The nanobody covered a largely nonpolar surface of a bacterial TM0996/MTH895 family glutaredoxin-like protein, formed by a valine-rich loop, a neighboring strand and the edges of nearby helices.

Target sequence: MEIKVLGPGCARCRQLEKDVRNLLGEINVATDLEKIEDMNEFAEYNVVVTPALVINGQVKMAGKVPTKGQLKEWIEEAANG

Starting nanobody, numbered sequentially along the chain: QVQLVESGGGLVQAGGSLRLSCAASGRTSDIIAMGWFRQAQGKEREFVATIRWEDGYAYYTNSVKGRFTISRDDATNTVYLQMNSLKPEDTAIYYCAAMSATLDSSTGKEVYPTYWGQGTQVTVSS

Predicted complex (target, then binder):
Amino acid sequence: MEIKVLGPGCARCRQLEKDVRNLLGEINVATDLEKIEDMNEFAEYNVVVTPALVINGQVKMAGKVPTKGQLKEWIEEAANG
Amino acid sequence: QVQLVESGGGLVQAGGSLRLSCAASGRTSDIIAMGWFRQAQGKEREFVATIRWEDGYAYYTNSVKGRFTISRDDATNTVYLQMNSLKPEDTAIYYCAAMSATLDSSTGKEVYPTYWGQGTQVTVSS
């Protein structure tokens, strides 16, 4: 399972990173969170707005911060798949 | 489906200005952001500027800050890139991009497709 947070360090980007790290700790999922801050890399993920959450190469949300419930659902779905 | 058409490219001398336009058509109500990337010959496509639909927040790559301004016209679903103080290193094909948030009818989940224009050439001569 690969989890990536795309963003140049804006407030919403930091909030998303924090929420993901906290959730991974709460549910004992051992995976690396990668933060991608170089906006030139965003084209490789077909992302044009931040923050963006990418799980296993799929954009789960862009332009806003998901709820903790949405994050949990997506992470658990990806871990079970 | 979203179609993007760029215009406004051309040849300009260093220090000059150009304004690029990108008109979106199709399912434009789902757009959450539009913006510009560019690709110089022999280089990878790079980010230039985007504007977020929710609040109008604009992002710029460092090399264009203070020279380029992105704006939008909500009535026409058009995004603009005003490029001032152009330099030869700004020479590239400029691509319009849009990202949408829509429901996949087969799964009921949100998906975030990205659409690209065909590009417009900007050439800045020394």
């Amino acid at each position: 399972m690969e989890i990536k947070v795309l963003g140049p360090g804006c407030a919403r980007c930091r909030q998303l990173e924090k929420d993901v790290r906290n959730l991974l700790g709460e549910i004992n999922v051992a995976t690396d969170l990668e933060k991608i801050e170089d906006m030139n890399e965003f084209a490789e993920y077909n992302v044009v707005v931040t923050p963006a959450l990418v799980i296993n190469g799929q954009v789960k949300m862009a332009g806003k911060v998901p709820t903790k419930g949405q994050l949990k659902e997506w992470i658990e779905e990806a871990a079970n798949g | 489906q979203v179609q993007l058409v760029e215009s406004g490219g051309g040849l300009v001398q260093a220090g000059g200005s150009l304004r690029l336009s990108c008109a979106a058509s199709g399912r434009t109500s789902d757009i959450i952001a539009m913006g510009w990337f560019r690709q110089a010959q022999g280089k990878e496509r790079e980010f230039v500027a985007t504007i977020r639909w929710e609040d109008g927040y604009a992002y710029y790559t460092n090399s264009v800050k203070g020279r380029f301004t992105i704006s939008r016209d909500d009535a026409t679903n058009t995004v603009y890139l005003q490029m001032n103080s152009l330099k030869p290193e700004d020479t590239a094909i400029y691509y319009c991009a849009a990202m949408s948030a829509t429901l996949d009818s087969s799964t009921g989940k949100e998906v975030y497709p990205t659409y690209w224009g065909q590009g417009t050439q900007v050439t800045v001569s020394s």

All structures and binding changes described here were computed, not measured.

In the starting model, the binder's CDR1 and CDR2 met target Val49, while CDR2 also reached Arg12, Met39 and Thr50. CDR3 touched Asn46 to Val48, the Val59 to Ala62 strand and Glu77, and framework residues flanked Met39 to Val48. Each trial placed mutations in the parent sequence, meaning the best design up to that point.

Carrying Tyr59Arg + Tyr112Val, the binder was predicted to bind less well than the parent sequence. In CDR2, Tyr59 had packed on target Met39 and hydrogen-bonded to Thr50, while Tyr112 in CDR3 had covered the target strand. The variant had no reliable pose, so the loss of either aromatic surface could have been responsible.

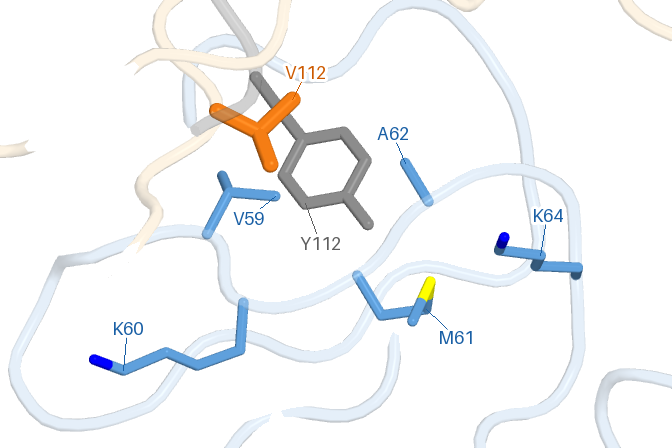
Tyr112Val beside target Val59 to Ala62 and Lys64, with the old side chain gray, the new one orange and target residues blue. Each close-up shows one of several predicted models, with close polar atoms joined by dashes; a bond that most other predictions lack is treated as absent in the text.

For Ala33Thr + Arg52Tyr, predicted binding was greatly weakened. Binder Ala33 (CDR1) and Arg52 (CDR2) had both touched target Val49, and Arg52 had hydrogen-bonded to the target's Thr50 backbone. A branched side chain or a rigid ring may have crowded this spot, though the new placement was uncertain.

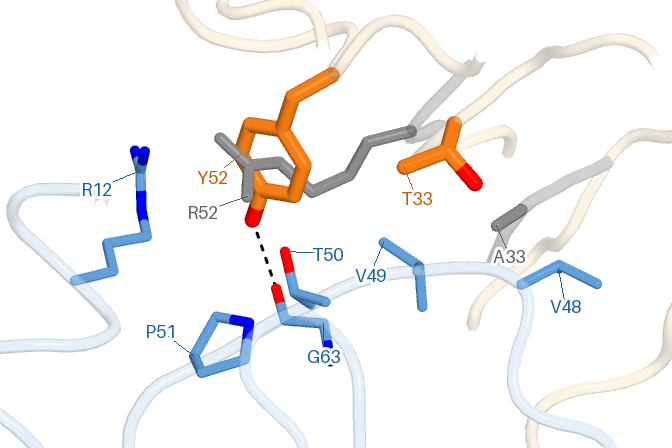
Arg52Tyr + Ala33Thr near target Arg12, Val49 and Thr50.

Ile32Trp + Thr50Phe, when placed in the parent sequence, sharply lowered predicted binding. Ile32 in CDR1 had rested on target Val49 and Ala62, and the binder's Thr50 in CDR2 had hydrogen-bonded to the target's Val48 backbone. No dependable pose emerged, perhaps because the large rings lacked room.

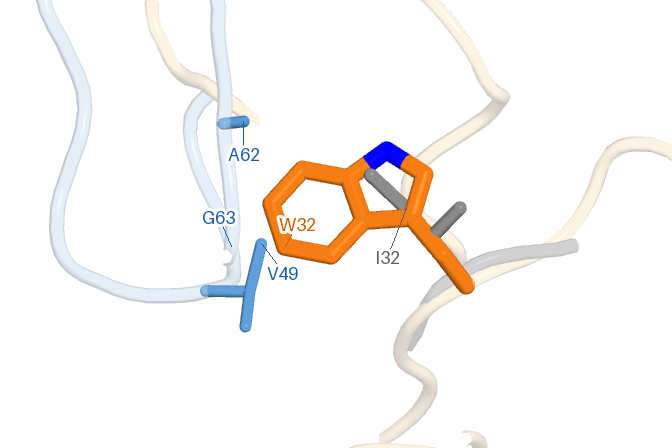
Ile32Trp, overlaid on the parent's pose, near target Val49, Ala62 and Gly63.

With Ile32Gly + Tyr59Asn, modelled binding was severely impaired. Glycine removed the side chain that had met target Val49 and Ala62, and asparagine offered little nonpolar surface to Met39. Lost packing was plausible, but the complex was too uncertain to confirm it.

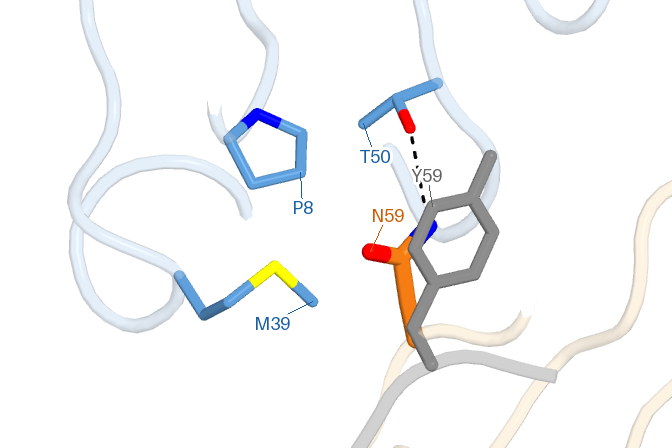
Tyr59Asn near target Pro8, Met39 and Thr50.

The mutations Arg52Gln + Tyr59Ser left predicted binding about the same. Gln52 kept the contact with target Val49 and the hydrogen bond to the Thr50 backbone, without holding a positive charge near Arg12. Ser59 only grazed Met39, and binder Glu54 lost its salt bridge to Arg12. Relief of repulsion may have offset these losses.

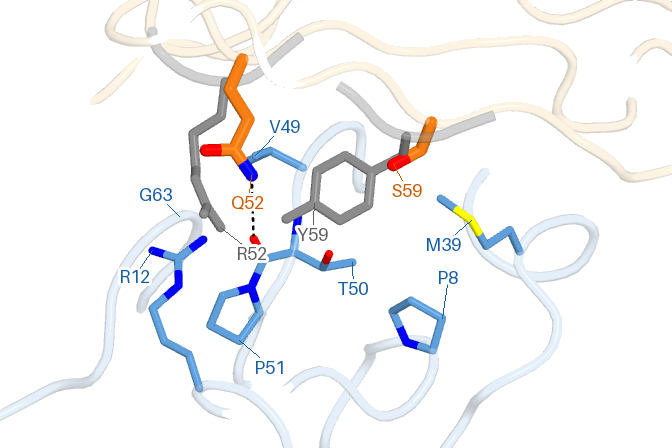
Arg52Gln + Tyr59Ser near target Arg12, Met39, Val49 and Thr50.

Introducing Lys109Gly + Thr114Asp shifted predicted binding strongly for the worse. In CDR3, Lys109 had formed a salt bridge with target Glu77, and Thr114 had hydrogen-bonded to the Asn46 backbone. Glycine cannot pair with an acid, and aspartate may have been costly to bury, but no trustworthy pose distinguished these explanations.

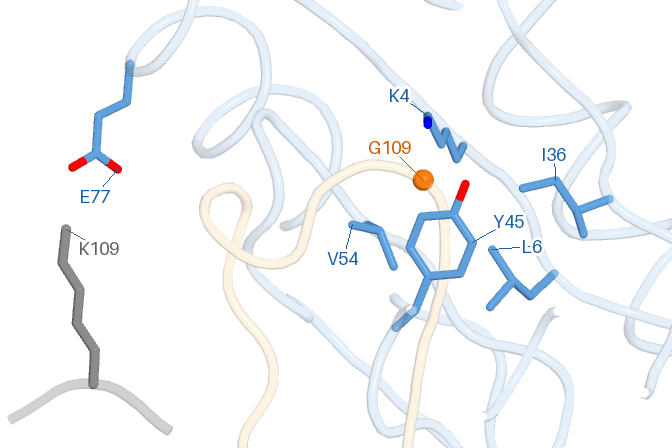
Lys109Gly, overlaid on the parent's pose, with target residues including Lys4, Tyr45 and Glu77.

Bearing Thr50Ala + Tyr59Phe, the binder was essentially unchanged in predicted binding. Ala50 hardly reached target Val48, while Phe59 packed on target Met39 and Thr50. The hydrogen bonds of both hydroxyls vanished, as did one from the binder's Phe47 backbone to Asn40, suggesting that these bonds were dispensable here.

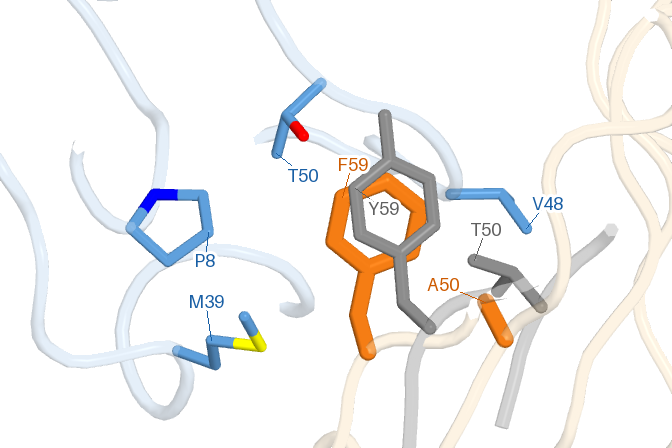
Tyr59Phe + Thr50Ala near target Pro8, Met39, Val48 and Thr50.

For Glu110Asn + Tyr112Leu, computed binding was comparable to that of the parent sequence. Glu110 in CDR3 had only brushed target Met61 and Lys64, and Asn110 made no lasting contact. Leu112 covered Val59 to Ala62 as tyrosine had, so this strand apparently did not require an aromatic partner.

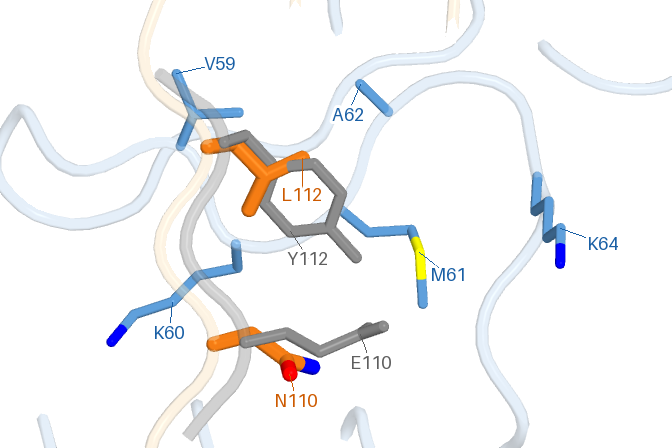
Tyr112Leu + Glu110Asn near target Val59 to Ala62 and Lys64.

Arg52Asn + Tyr112Asp caused a large fall in predicted binding and left the pose unresolved. Aspartate brought charge to a position that had faced target Val59, Met61 and Ala62, probably a poor match. Asparagine, shorter than the tolerated glutamine, may also have failed to reach the target's Thr50 backbone.

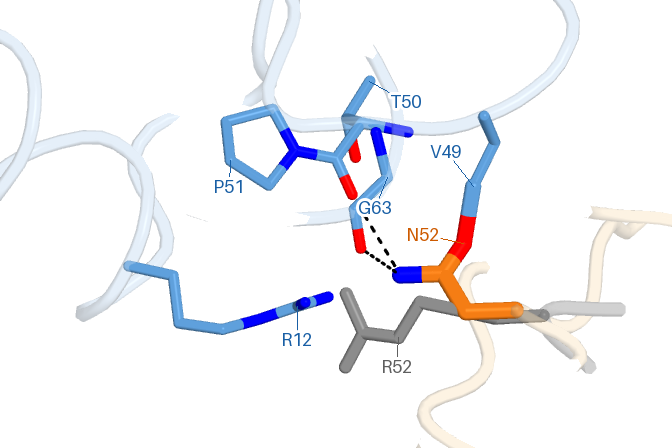
Arg52Asn near target Arg12, Val49 and Thr50.

Carrying Arg52Gly + Tyr112Thr, the binder was expected to bind more weakly. Glycine had no side chain to offer target Val49 or Thr50, and threonine could cover less of the strand than tyrosine. Without a settled pose, neither could be singled out.

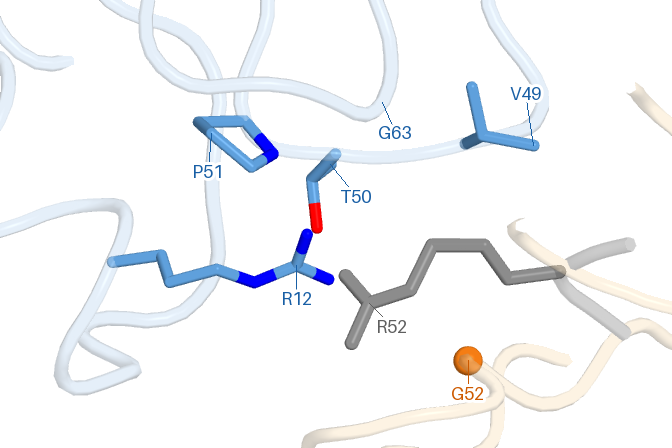
Arg52Gly near target Arg12, Val49 and Gly63.

With Tyr59Thr + Tyr112Ala, predicted binding was reduced, and the binder's position was unclear. Because a small residue at 59 had been tolerated alongside Gln52, suspicion fell more on Ala112, whose methyl group could hardly span target Val59 to Ala62.

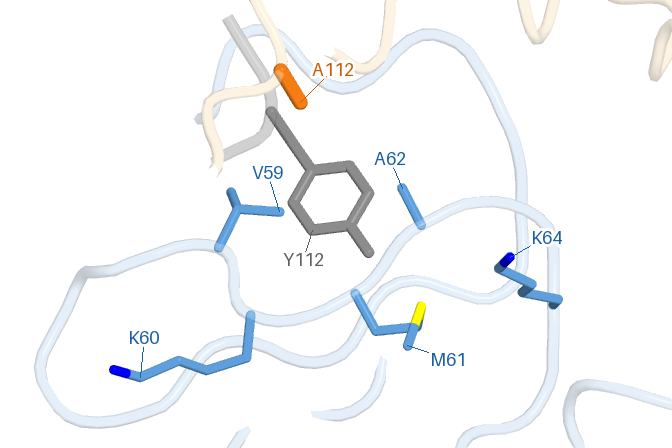
Tyr112Ala beside target Val59 to Ala62 and Lys64.

Leu103Ile + Lys109Arg, both in CDR3, left modelled binding roughly where it was. Position 103 made no steady target contact in either form. Arg109 paired with target Glu73 as well as Glu77, and binder Glu110 gained a salt bridge to Lys64. However, Arg109 also approached the positive Lys60, which may have cancelled the benefit.

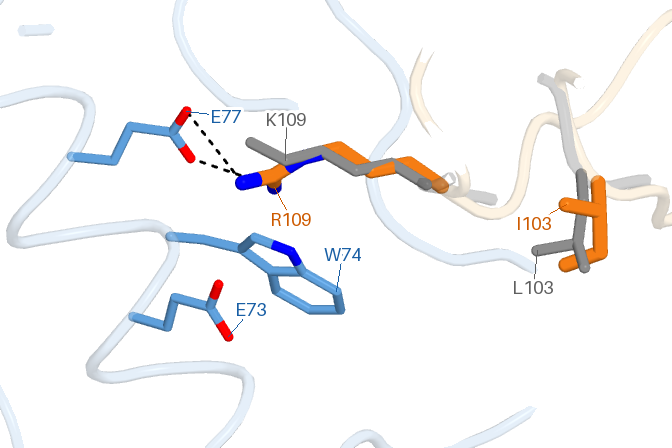
Lys109Arg + Leu103Ile with target Glu73, Trp74 and Glu77.

Given Arg52Leu + Tyr112Ile, the binder was impaired in predicted binding and had no credible pose. Leucine could not supply a side-chain hydrogen bond to the target's Thr50 backbone. Isoleucine, which branches closer to the main chain than leucine, may also have fitted the target strand poorly.

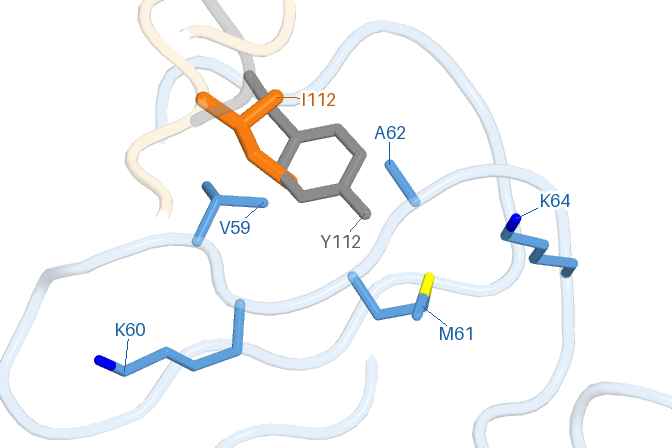
Tyr112Ile beside target Val59 to Ala62 and Lys64.

For Met99Gln + Thr114Val, predicted binding was improved. Met99 in CDR3 had simply packed on target Val47 and Val48. Gln99 kept that packing and added hydrogen bonds to the backbone of Asn46, Val48 and Val49. Val114 gave up threonine's hydrogen bond but packed on Val48 as well as Asn46. The pair seemed to suit a loop offering both polar backbone and nonpolar side chains, and both mutations entered the parent sequence.

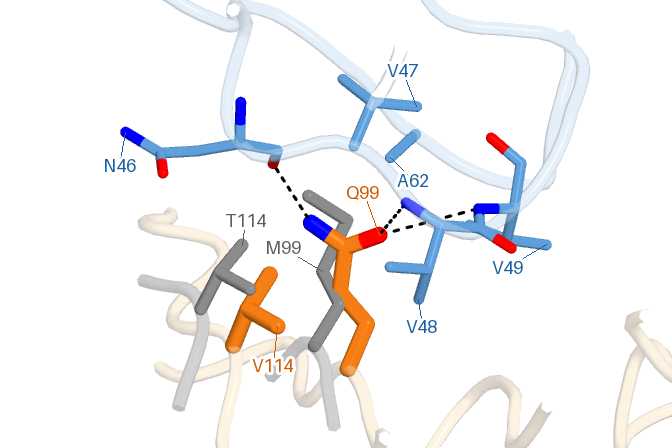
Met99Gln + Thr114Val against target Asn46 to Val49 and Ala62.

Ile32Thr + Tyr59Arg, placed in this new parent sequence, shifted predicted binding unfavorably. Thr32 lost target Ala62 and scarcely touched Val49. Arg59 packed on Pro8 and Met39, as tyrosine did in this parent, but lacked its hydrogen bond to target Thr50. The binder's own Thr50 also lost its bond to Val48. Since similar bonds had been dispensable earlier, reduced packing at 32 or the new charge at 59 seemed likelier causes.

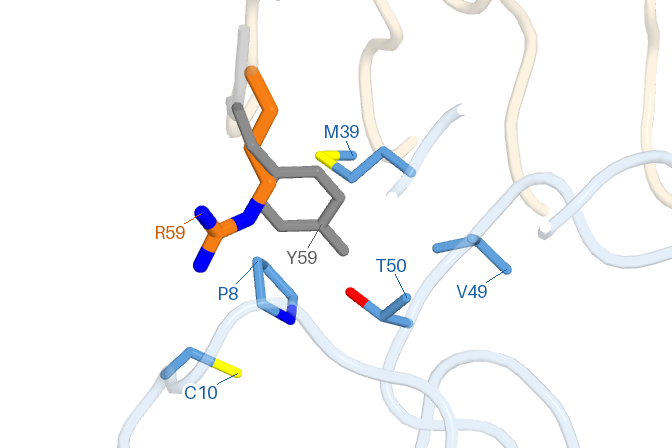
Tyr59Arg near target Pro8, Met39 and Thr50.

Carrying Glu54Asp + Glu110Ala, the binder was predicted to bind better than the parent sequence. The shorter Asp54 in CDR2 preserved the salt bridge to target Arg12, while Ala110 gave up the one that Glu110 made with Lys64 in this parent. Binder Ala97 gained packing on Val48, and Gln99 on Val49. Closer seating on the loop may have helped, though contacts at the mutated positions did not explain the gain. Both mutations were kept.

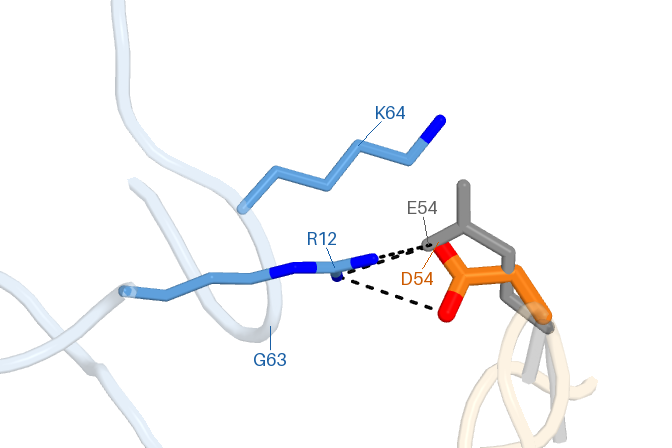
Glu54Asp near target Arg12, Gly63 and Lys64.

The best design combined Glu54Asp + Met99Gln + Glu110Ala + Thr114Val. It was predicted to bind far better than the starting nanobody, with moderate confidence in the modelled interface.

Final sequence: QVQLVESGGGLVQAGGSLRLSCAASGRTSDIIAMGWFRQAQGKEREFVATIRWDDGYAYYTNSVKGRFTISRDDATNTVYLQMNSLKPEDTAIYYCAAQSATLDSSTGKAVYPVYWGQGTQVTVSS

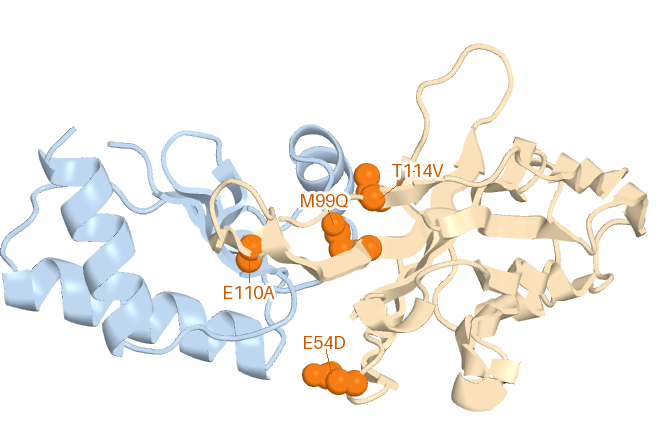
The final complex, with the target pale blue, the binder pale orange and side chains that differ from the start as orange spheres.

Although mutations were only tested in pairs, the predictions favored a binder that engaged both the backbone and the valines of the target's Asn46 to Thr50 loop. That meant glutamine at binder position 99, valine at 114, isoleucine at 32, small residues at 33 and 50, and a long hydrogen-bond donor, arginine or glutamine, at 52. Tyrosine or leucine at 112 suited the target strand, and tyrosine or phenylalanine at 59 suited Met39, although serine was tolerated alongside Gln52. Around this core, the favored designs kept acids at 54 and 55 for target Arg12 and a basic residue at 109 for Glu77, while 110 needed no charge. The predictions disfavored pairs that put bulky rings at 32, 50 or 52, shrank 32, placed arginine at 59, gave 112 a small or beta-branched side chain, or introduced aspartate at 112 or 114.